Reshaping a minibinder against citrate lyase beta subunit

The starting design is an 86-residue minibinder that rests its second and third helices against a mostly helical surface of a bacterial citrate lyase beta subunit.

Target sequence: MNSLERDMVQVLLELKEKFGVSQIKAEFEAEGSGMDEMMRLKDVTAAAGLPIILKLGGVEAVTDIYCALQLGVAGIVAPMAETTFALSKYINMIEQIVPPDNAQDIEFAFNLETITGFKNLDEMLMLPNLPTIQGMTIGRVDLTGSMGLDRASVDGDEVFKLSYDACVKAKAKKLRTAVGGAISTKSISFLSRLNDDRLLDKFETRKVVFPAESVKFSDAAFLKAITFELSWLKSKQRFYSRVKADDLKRIEMLEKRLACR

Starting binder: MSYEYLSDRDKRFFKRLFRDTYRRYGERGESLYSYKAKDYVYRRAQELKEEYGIDYDRRYYLLRLLFNLFRYREDLEEFLRYIDNN

Every structure and effect on binding here is a computational prediction, not a measurement.

Residues are the binder's unless marked as the target's. On helix 2, Tyr35 lies against the target's Gly72 and Val73. On helix 3, Phe67 meets the target's hydrophobic Met35, Met39 and Leu71, while Asp57, Arg59 and Arg64 form salt bridges with target Arg242, Asp43 and Asp36, respectively. Each variant is compared with the parent sequence, the best design so far.

Q: Tyr56 touches target Met1 and hydrogen-bonds to target Asn2, Glu5 and Arg40, while Phe70 rests on target Gln70. How would the affinity of Tyr56Leu + Phe70His compare?

A: Predicted affinity is far lower, and no reliable pose emerges. Leucine cannot supply tyrosine's hydrogen bonds, though the more polar His70 may also contribute.

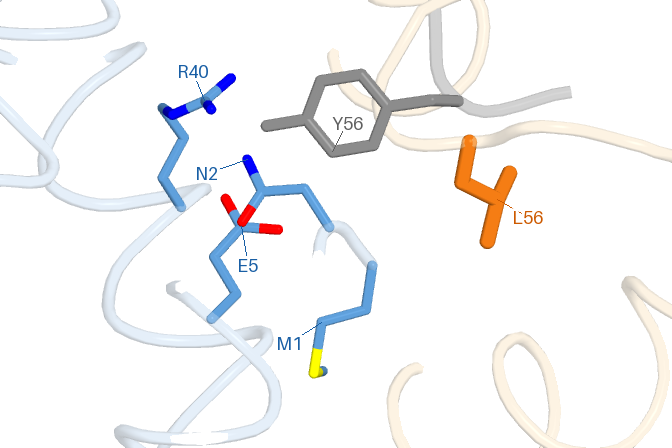
Tyr56Leu is overlaid on the parent's pose, with the old side chain gray, the new one orange, and target Met1, Asn2, Glu5 and Arg40 blue. Throughout, dashed lines are the polar contacts of just the one model drawn; the text follows the consensus of the predictions, so the two can differ.

Q: Arg71 leans on target Gln70. If Tyr56Trp + Arg71Thr replaces it and that same tyrosine, is binding predicted to drop?

A: Yes. Thr71 reaches target Leu69, Gln70 and Asn102, but Trp56 finds no lasting partner. An aromatic ring alone may not replace tyrosine's bonding network, although neither substitution is tested separately.

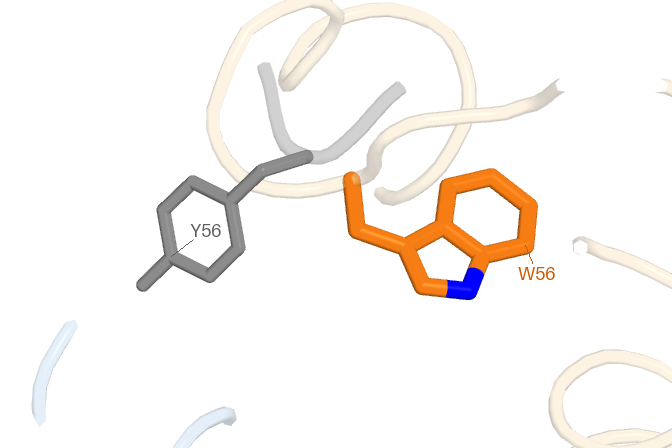
Tyr56Trp is shown with the parent overlaid on the new pose and no target residue near enough to draw.

Q: Gln46 touches target Met1, and Arg71 target Gln70. Is Gln46Phe + Arg71His a stronger binder or a weaker one?

A: A weaker one, by prediction, with an uncertain pose. Rigid rings may fit less readily than the flexible side chains they replace.

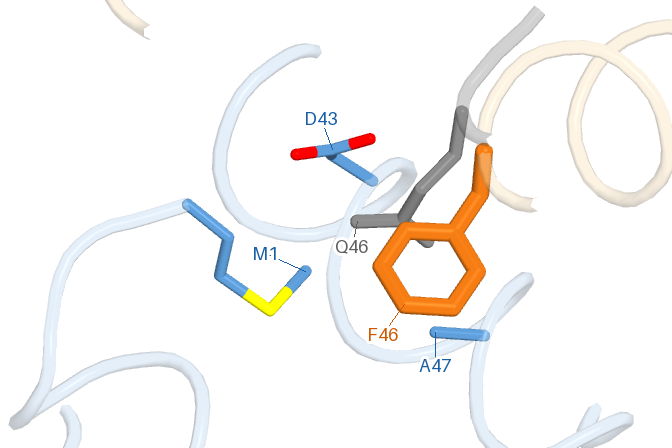
Gln46Phe is shown with target Met1, Asp43 and Ala47.

Q: Would Gln46Ile alone, changing that neighbor of target Met1, bind better or worse?

A: It is expected to bind far worse, and cannot be placed with confidence. Isoleucine branches near the backbone and has no polar group; either feature could be responsible.

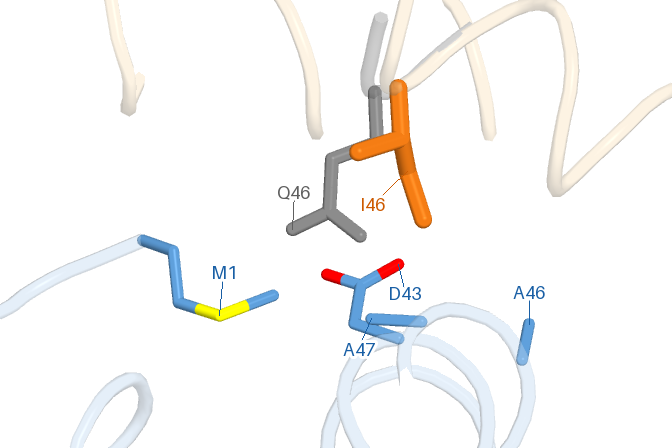
Gln46Ile is shown with target Met1, Asp43, Ala46 and Ala47.

Q: Ser31, in a loop, hydrogen-bonds to target Asp101, which also forms a salt bridge with Arg73 on helix 4. How would Ser31Asp + Arg73Asn compare?

A: Predicted affinity is higher, and this becomes the parent sequence. Asp31 only grazes target Asp101 and Asn102, and Asn73 has no stable contact, so the local chemistry does not explain the gain. Helix 2 may settle differently, since Asp39 now meets target Ala46 and Arg43 meets target Ala47.

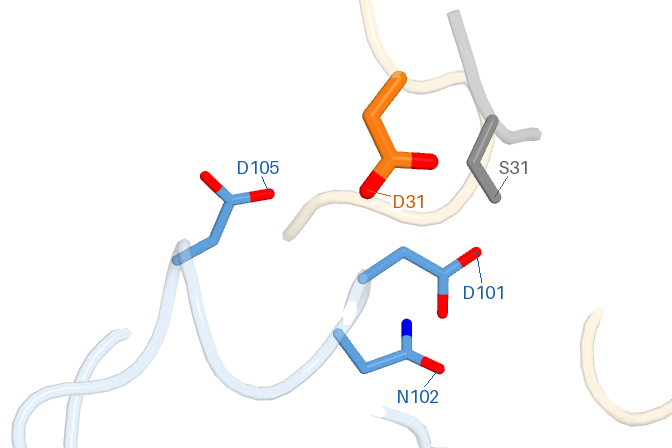
Ser31Asp is shown with target Asp101, Asn102 and Asp105.

Q: Lys36 has no steady partner, Gln46 hydrogen-bonds to the backbone of target Met1, and Leu63 brushes target Met39. Is binding predicted to drop with Lys36Arg + Gln46Ala + Leu63Trp?

A: Yes, sharply, leaving no dependable pose. Tryptophan's bulk is one suspect, but three simultaneous substitutions obscure the cause.

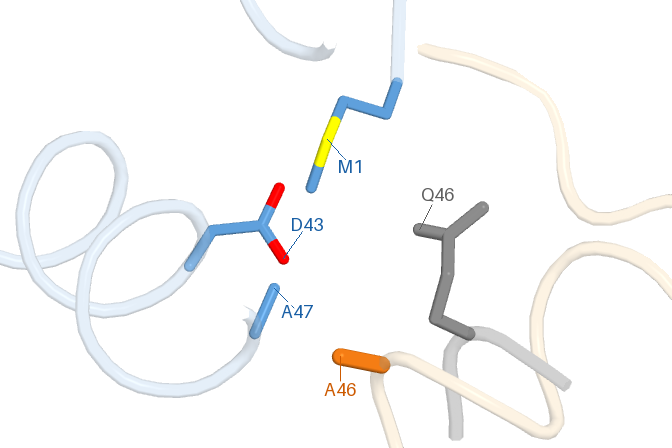
Gln46Ala is shown with target Met1, Asp43 and Ala47.

Q: Tyr42 lies against target Lys42 and Asp43. With Lys36 and Leu63 starting as before, is Lys36Arg + Tyr42Gln + Leu63Trp stronger or weaker?

A: It is computed to be far weaker, with its placement unresolved. Losing the Tyr42 ring could cost packing, but the two substitutions shared with the previous variant might suffice.

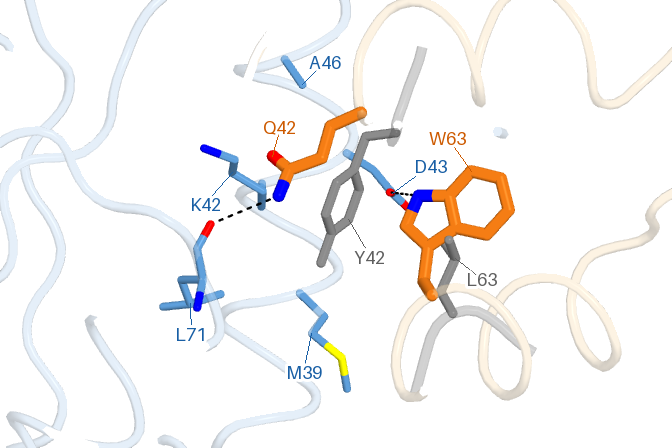
Tyr42Gln + Leu63Trp is shown with target Met39, Lys42, Asp43, Ala46 and Leu71.

Q: Gln46 bonds to target Met1, whereas Lys49 and Tyr61 make no consistent contact. Would Gln46Ala + Lys49Tyr + Tyr61Phe bind better or worse?

A: Better, in the prediction, and all three are carried forward. Ala46 sits against target Ala47, Tyr49 skims target Asp43, and Phe61 remains unengaged. Lys36 also gains a salt bridge to target Asp105. A small alanine may let the helices nestle together, though the credit belongs to the set.

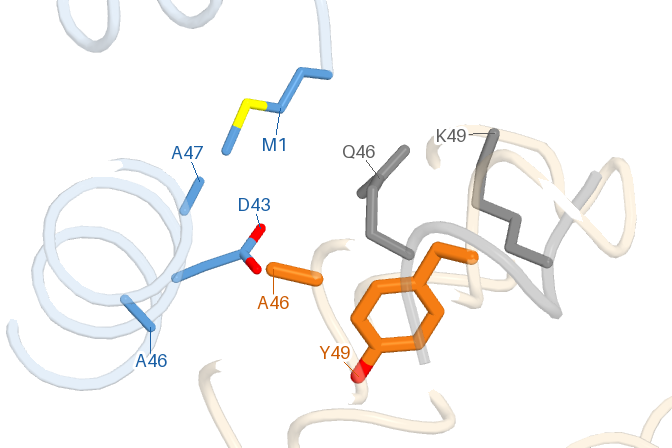
Gln46Ala + Lys49Tyr is shown with target Met1, Asp43, Ala46 and Ala47.

Q: Leu63 now fits against target Met39 and Asp43. Imagine Leu63Trp alone: how would its affinity compare?

A: Modelled affinity is far lower, without a trustworthy pose. The site probably lacks room for the double ring, which could also account for both earlier variants containing it.

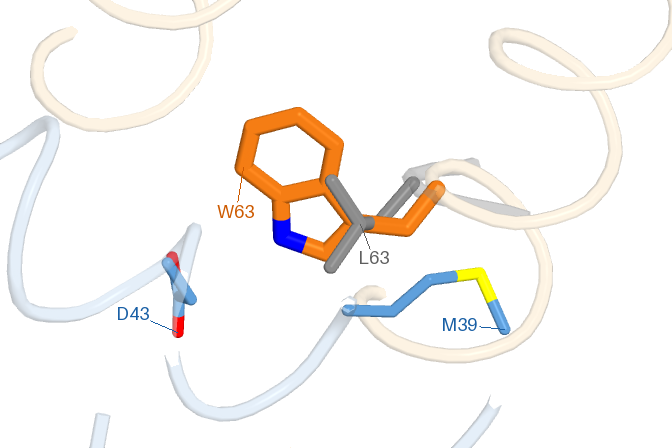
Leu63Trp is shown with target Met39 and Asp43.

Q: One helical turn from that leucine, Phe67 contacts target Met35, Met39, Cys67, Gln70 and Leu71. Is binding predicted to drop with Leu63Met + Phe67Met?

A: Yes, steeply. Met63 keeps leucine's neighbors and adds target Lys42, while Met67 loses target Cys67 and a backbone hydrogen bond to target Gln70. The Lys36 salt bridge also disappears. Flexible methionines may fill this surface less firmly, despite being hydrophobic.

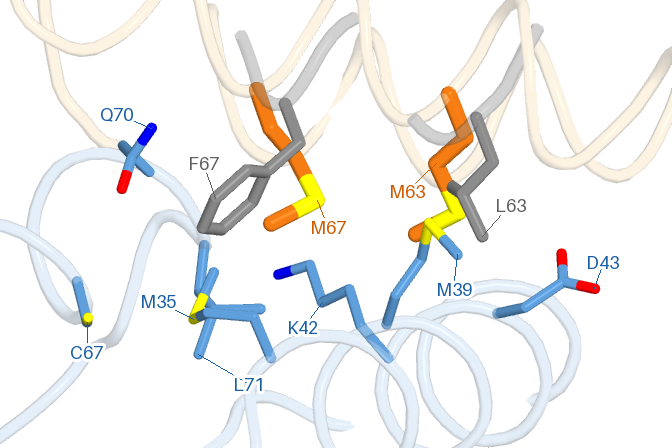
Leu63Met + Phe67Met is shown with target Met35, Met39, Lys42, Asp43, Cys67, Gln70 and Leu71.

Q: Ala46 touches target Ala47, and Arg64 pairs with target Asp36 while lying on target Met39. Is Ala46Asp + Arg64Leu stronger or weaker?

A: Far weaker is the prediction, and the pose is unreliable. Leucine cannot form the salt bridge, and Asp46 may be repelled by target Asp43; either could matter.

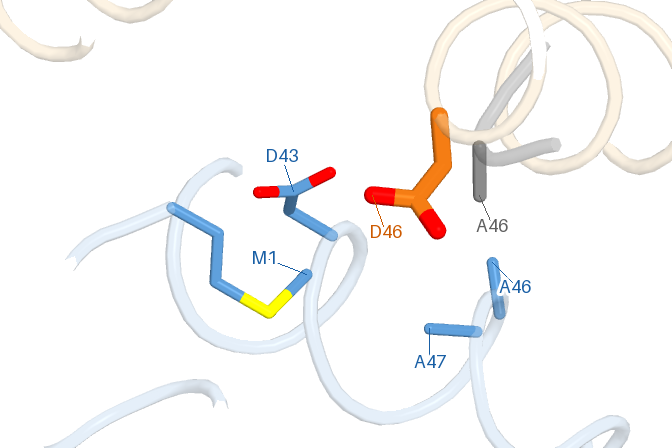
Ala46Asp is shown with target Met1, Asp43, Ala46 and Ala47.

Q: Tyr60 hydrogen-bonds to target Asp36 and rests against it and target Arg40. Would Tyr60His bind better or worse?

A: Neither; predicted binding is about the same, so the parent keeps Tyr60. His60 touches and hydrogen-bonds to target Arg40, suggesting that another polar ring can serve here.

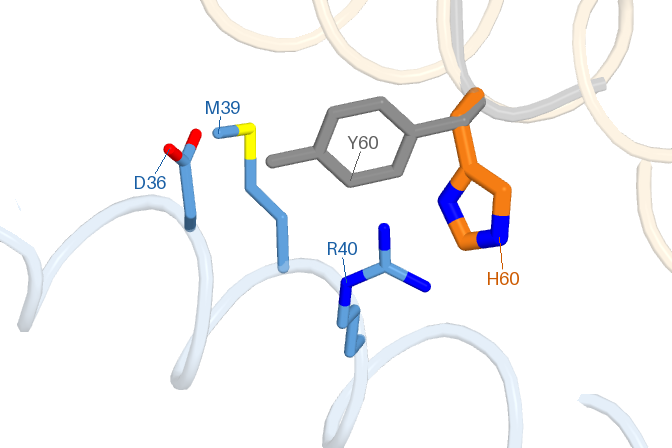
Tyr60His is shown with target Asp36, Met39 and Arg40.

Q: Phe67 covers the hydrophobic patch around target Met39 and Leu71. How would the affinity of Phe67Leu compare?

A: It is predicted to be lower. Leu67 retains target Met35, Gln70 and Leu71 but misses target Met39 and Cys67, and the Asp57 salt bridge is lost. Together with the methionine variant, this suggests that a broad ring spans the patch better.

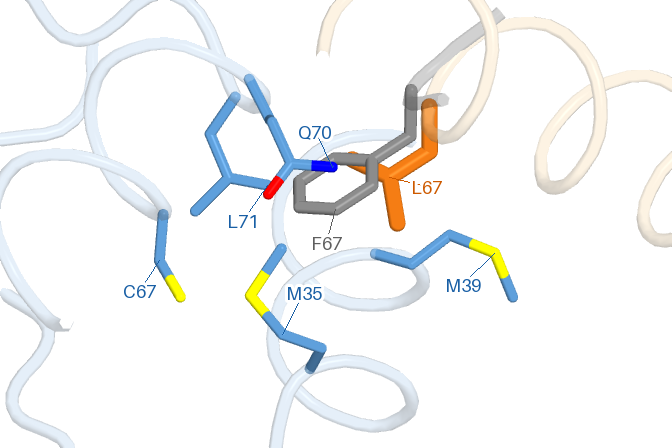
Phe67Leu is shown with target Met35, Met39, Cys67, Gln70 and Leu71.

Q: Suppose Ala46Arg replaces the methyl group facing target Ala47. Is binding predicted to drop?

A: Yes, greatly, and no convincing pose remains. Although target Glu5 and Asp43 are nearby, a long, charged side chain seems ill suited to this close approach between helices.

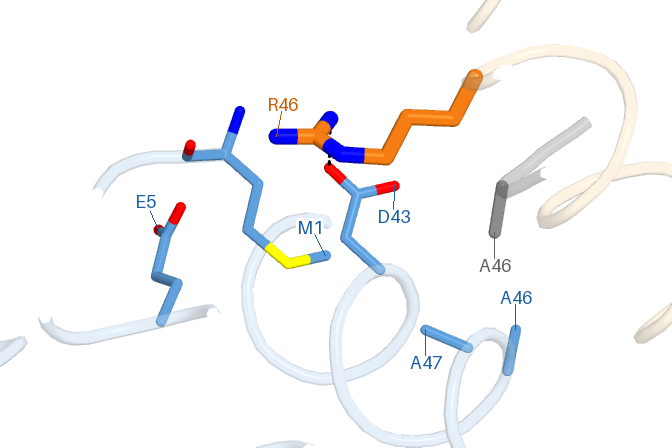
Ala46Arg is shown with target Met1, Glu5, Asp43, Ala46 and Ala47.

Q: Asp39, on helix 2, forms a salt bridge with target Lys42. Is Asp39Asn a stronger binder or a weaker one?

A: It is predicted to be stronger, and becomes the parent sequence. Asn39 hydrogen-bonds to target Lys42 and to the backbone of target Gly72, while Tyr35 gains a bond to the backbone of target Val73. Unlike aspartate, an amide can donate hydrogen bonds as well as accept them, which plausibly outweighs the lost charge pairing.

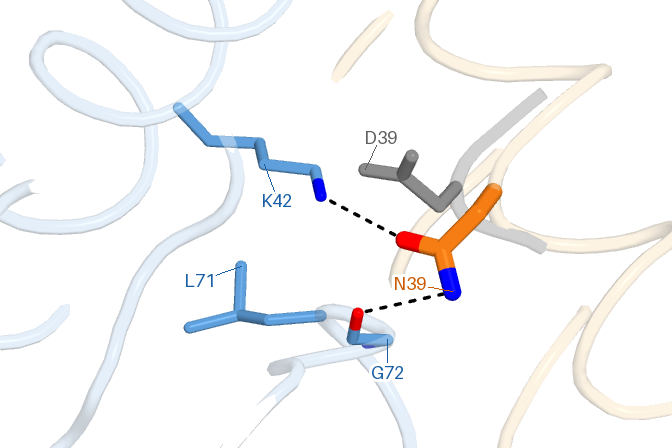
Asp39Asn is shown with target Lys42, Leu71 and Gly72.

Q: In this new parent, Leu63 still meets target Met39 and Asp43. Would Leu63Trp now bind better or worse?

A: Again it is expected to bind far worse. Trp63 hydrogen-bonds to target Asp43 but leaves target Met39, and Asn39 loses its bond to target Lys42. The new bond apparently cannot compensate for a poorer fit.

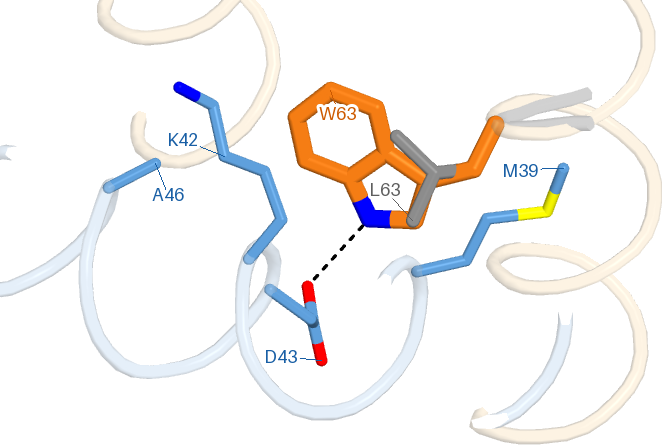
Leu63Trp is shown with target Met39, Lys42, Asp43 and Ala46.

The best design overall carries Ser31Asp + Asp39Asn + Gln46Ala + Lys49Tyr + Tyr61Phe + Arg73Asn. It is predicted to bind far better than the starting design, with a confidently modelled interface.

Final binder: MSYEYLSDRDKRFFKRLFRDTYRRYGERGEDLYSYKAKNYVYRRAAELYEEYGIDYDRRYFLLRLLFNLFRYNEDLEEFLRYIDNN

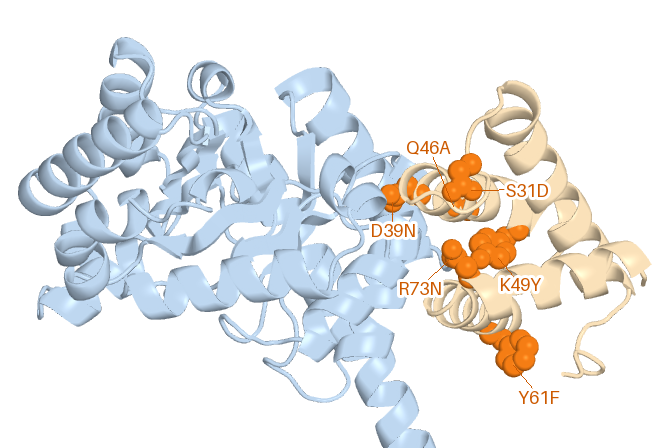
The final complex shows the target in pale blue and the binder in pale orange, with substituted side chains as orange spheres.

On helix 3, the predictions favor a medium-sized leucine at 63 and a phenylalanine ring at 67 over the patch around target Met39. They also support keeping hydrogen-bonding Tyr56 and charged Arg64, though both are changed only in combinations. Asp57 and Arg59 supply further salt bridges, and position 60 accepts tyrosine or histidine.

On helix 2, the favored design sets Tyr35 and a neutral Asn39 against the target loop at Gly72 and Val73, Lys36 beside target Asp105, and a small Ala46 against target Ala47. Of its six substitutions, only Asp39Asn is shown to help by itself. The predictions argue against tryptophan at 63, isoleucine or arginine at 46, and giving up the ring at 67.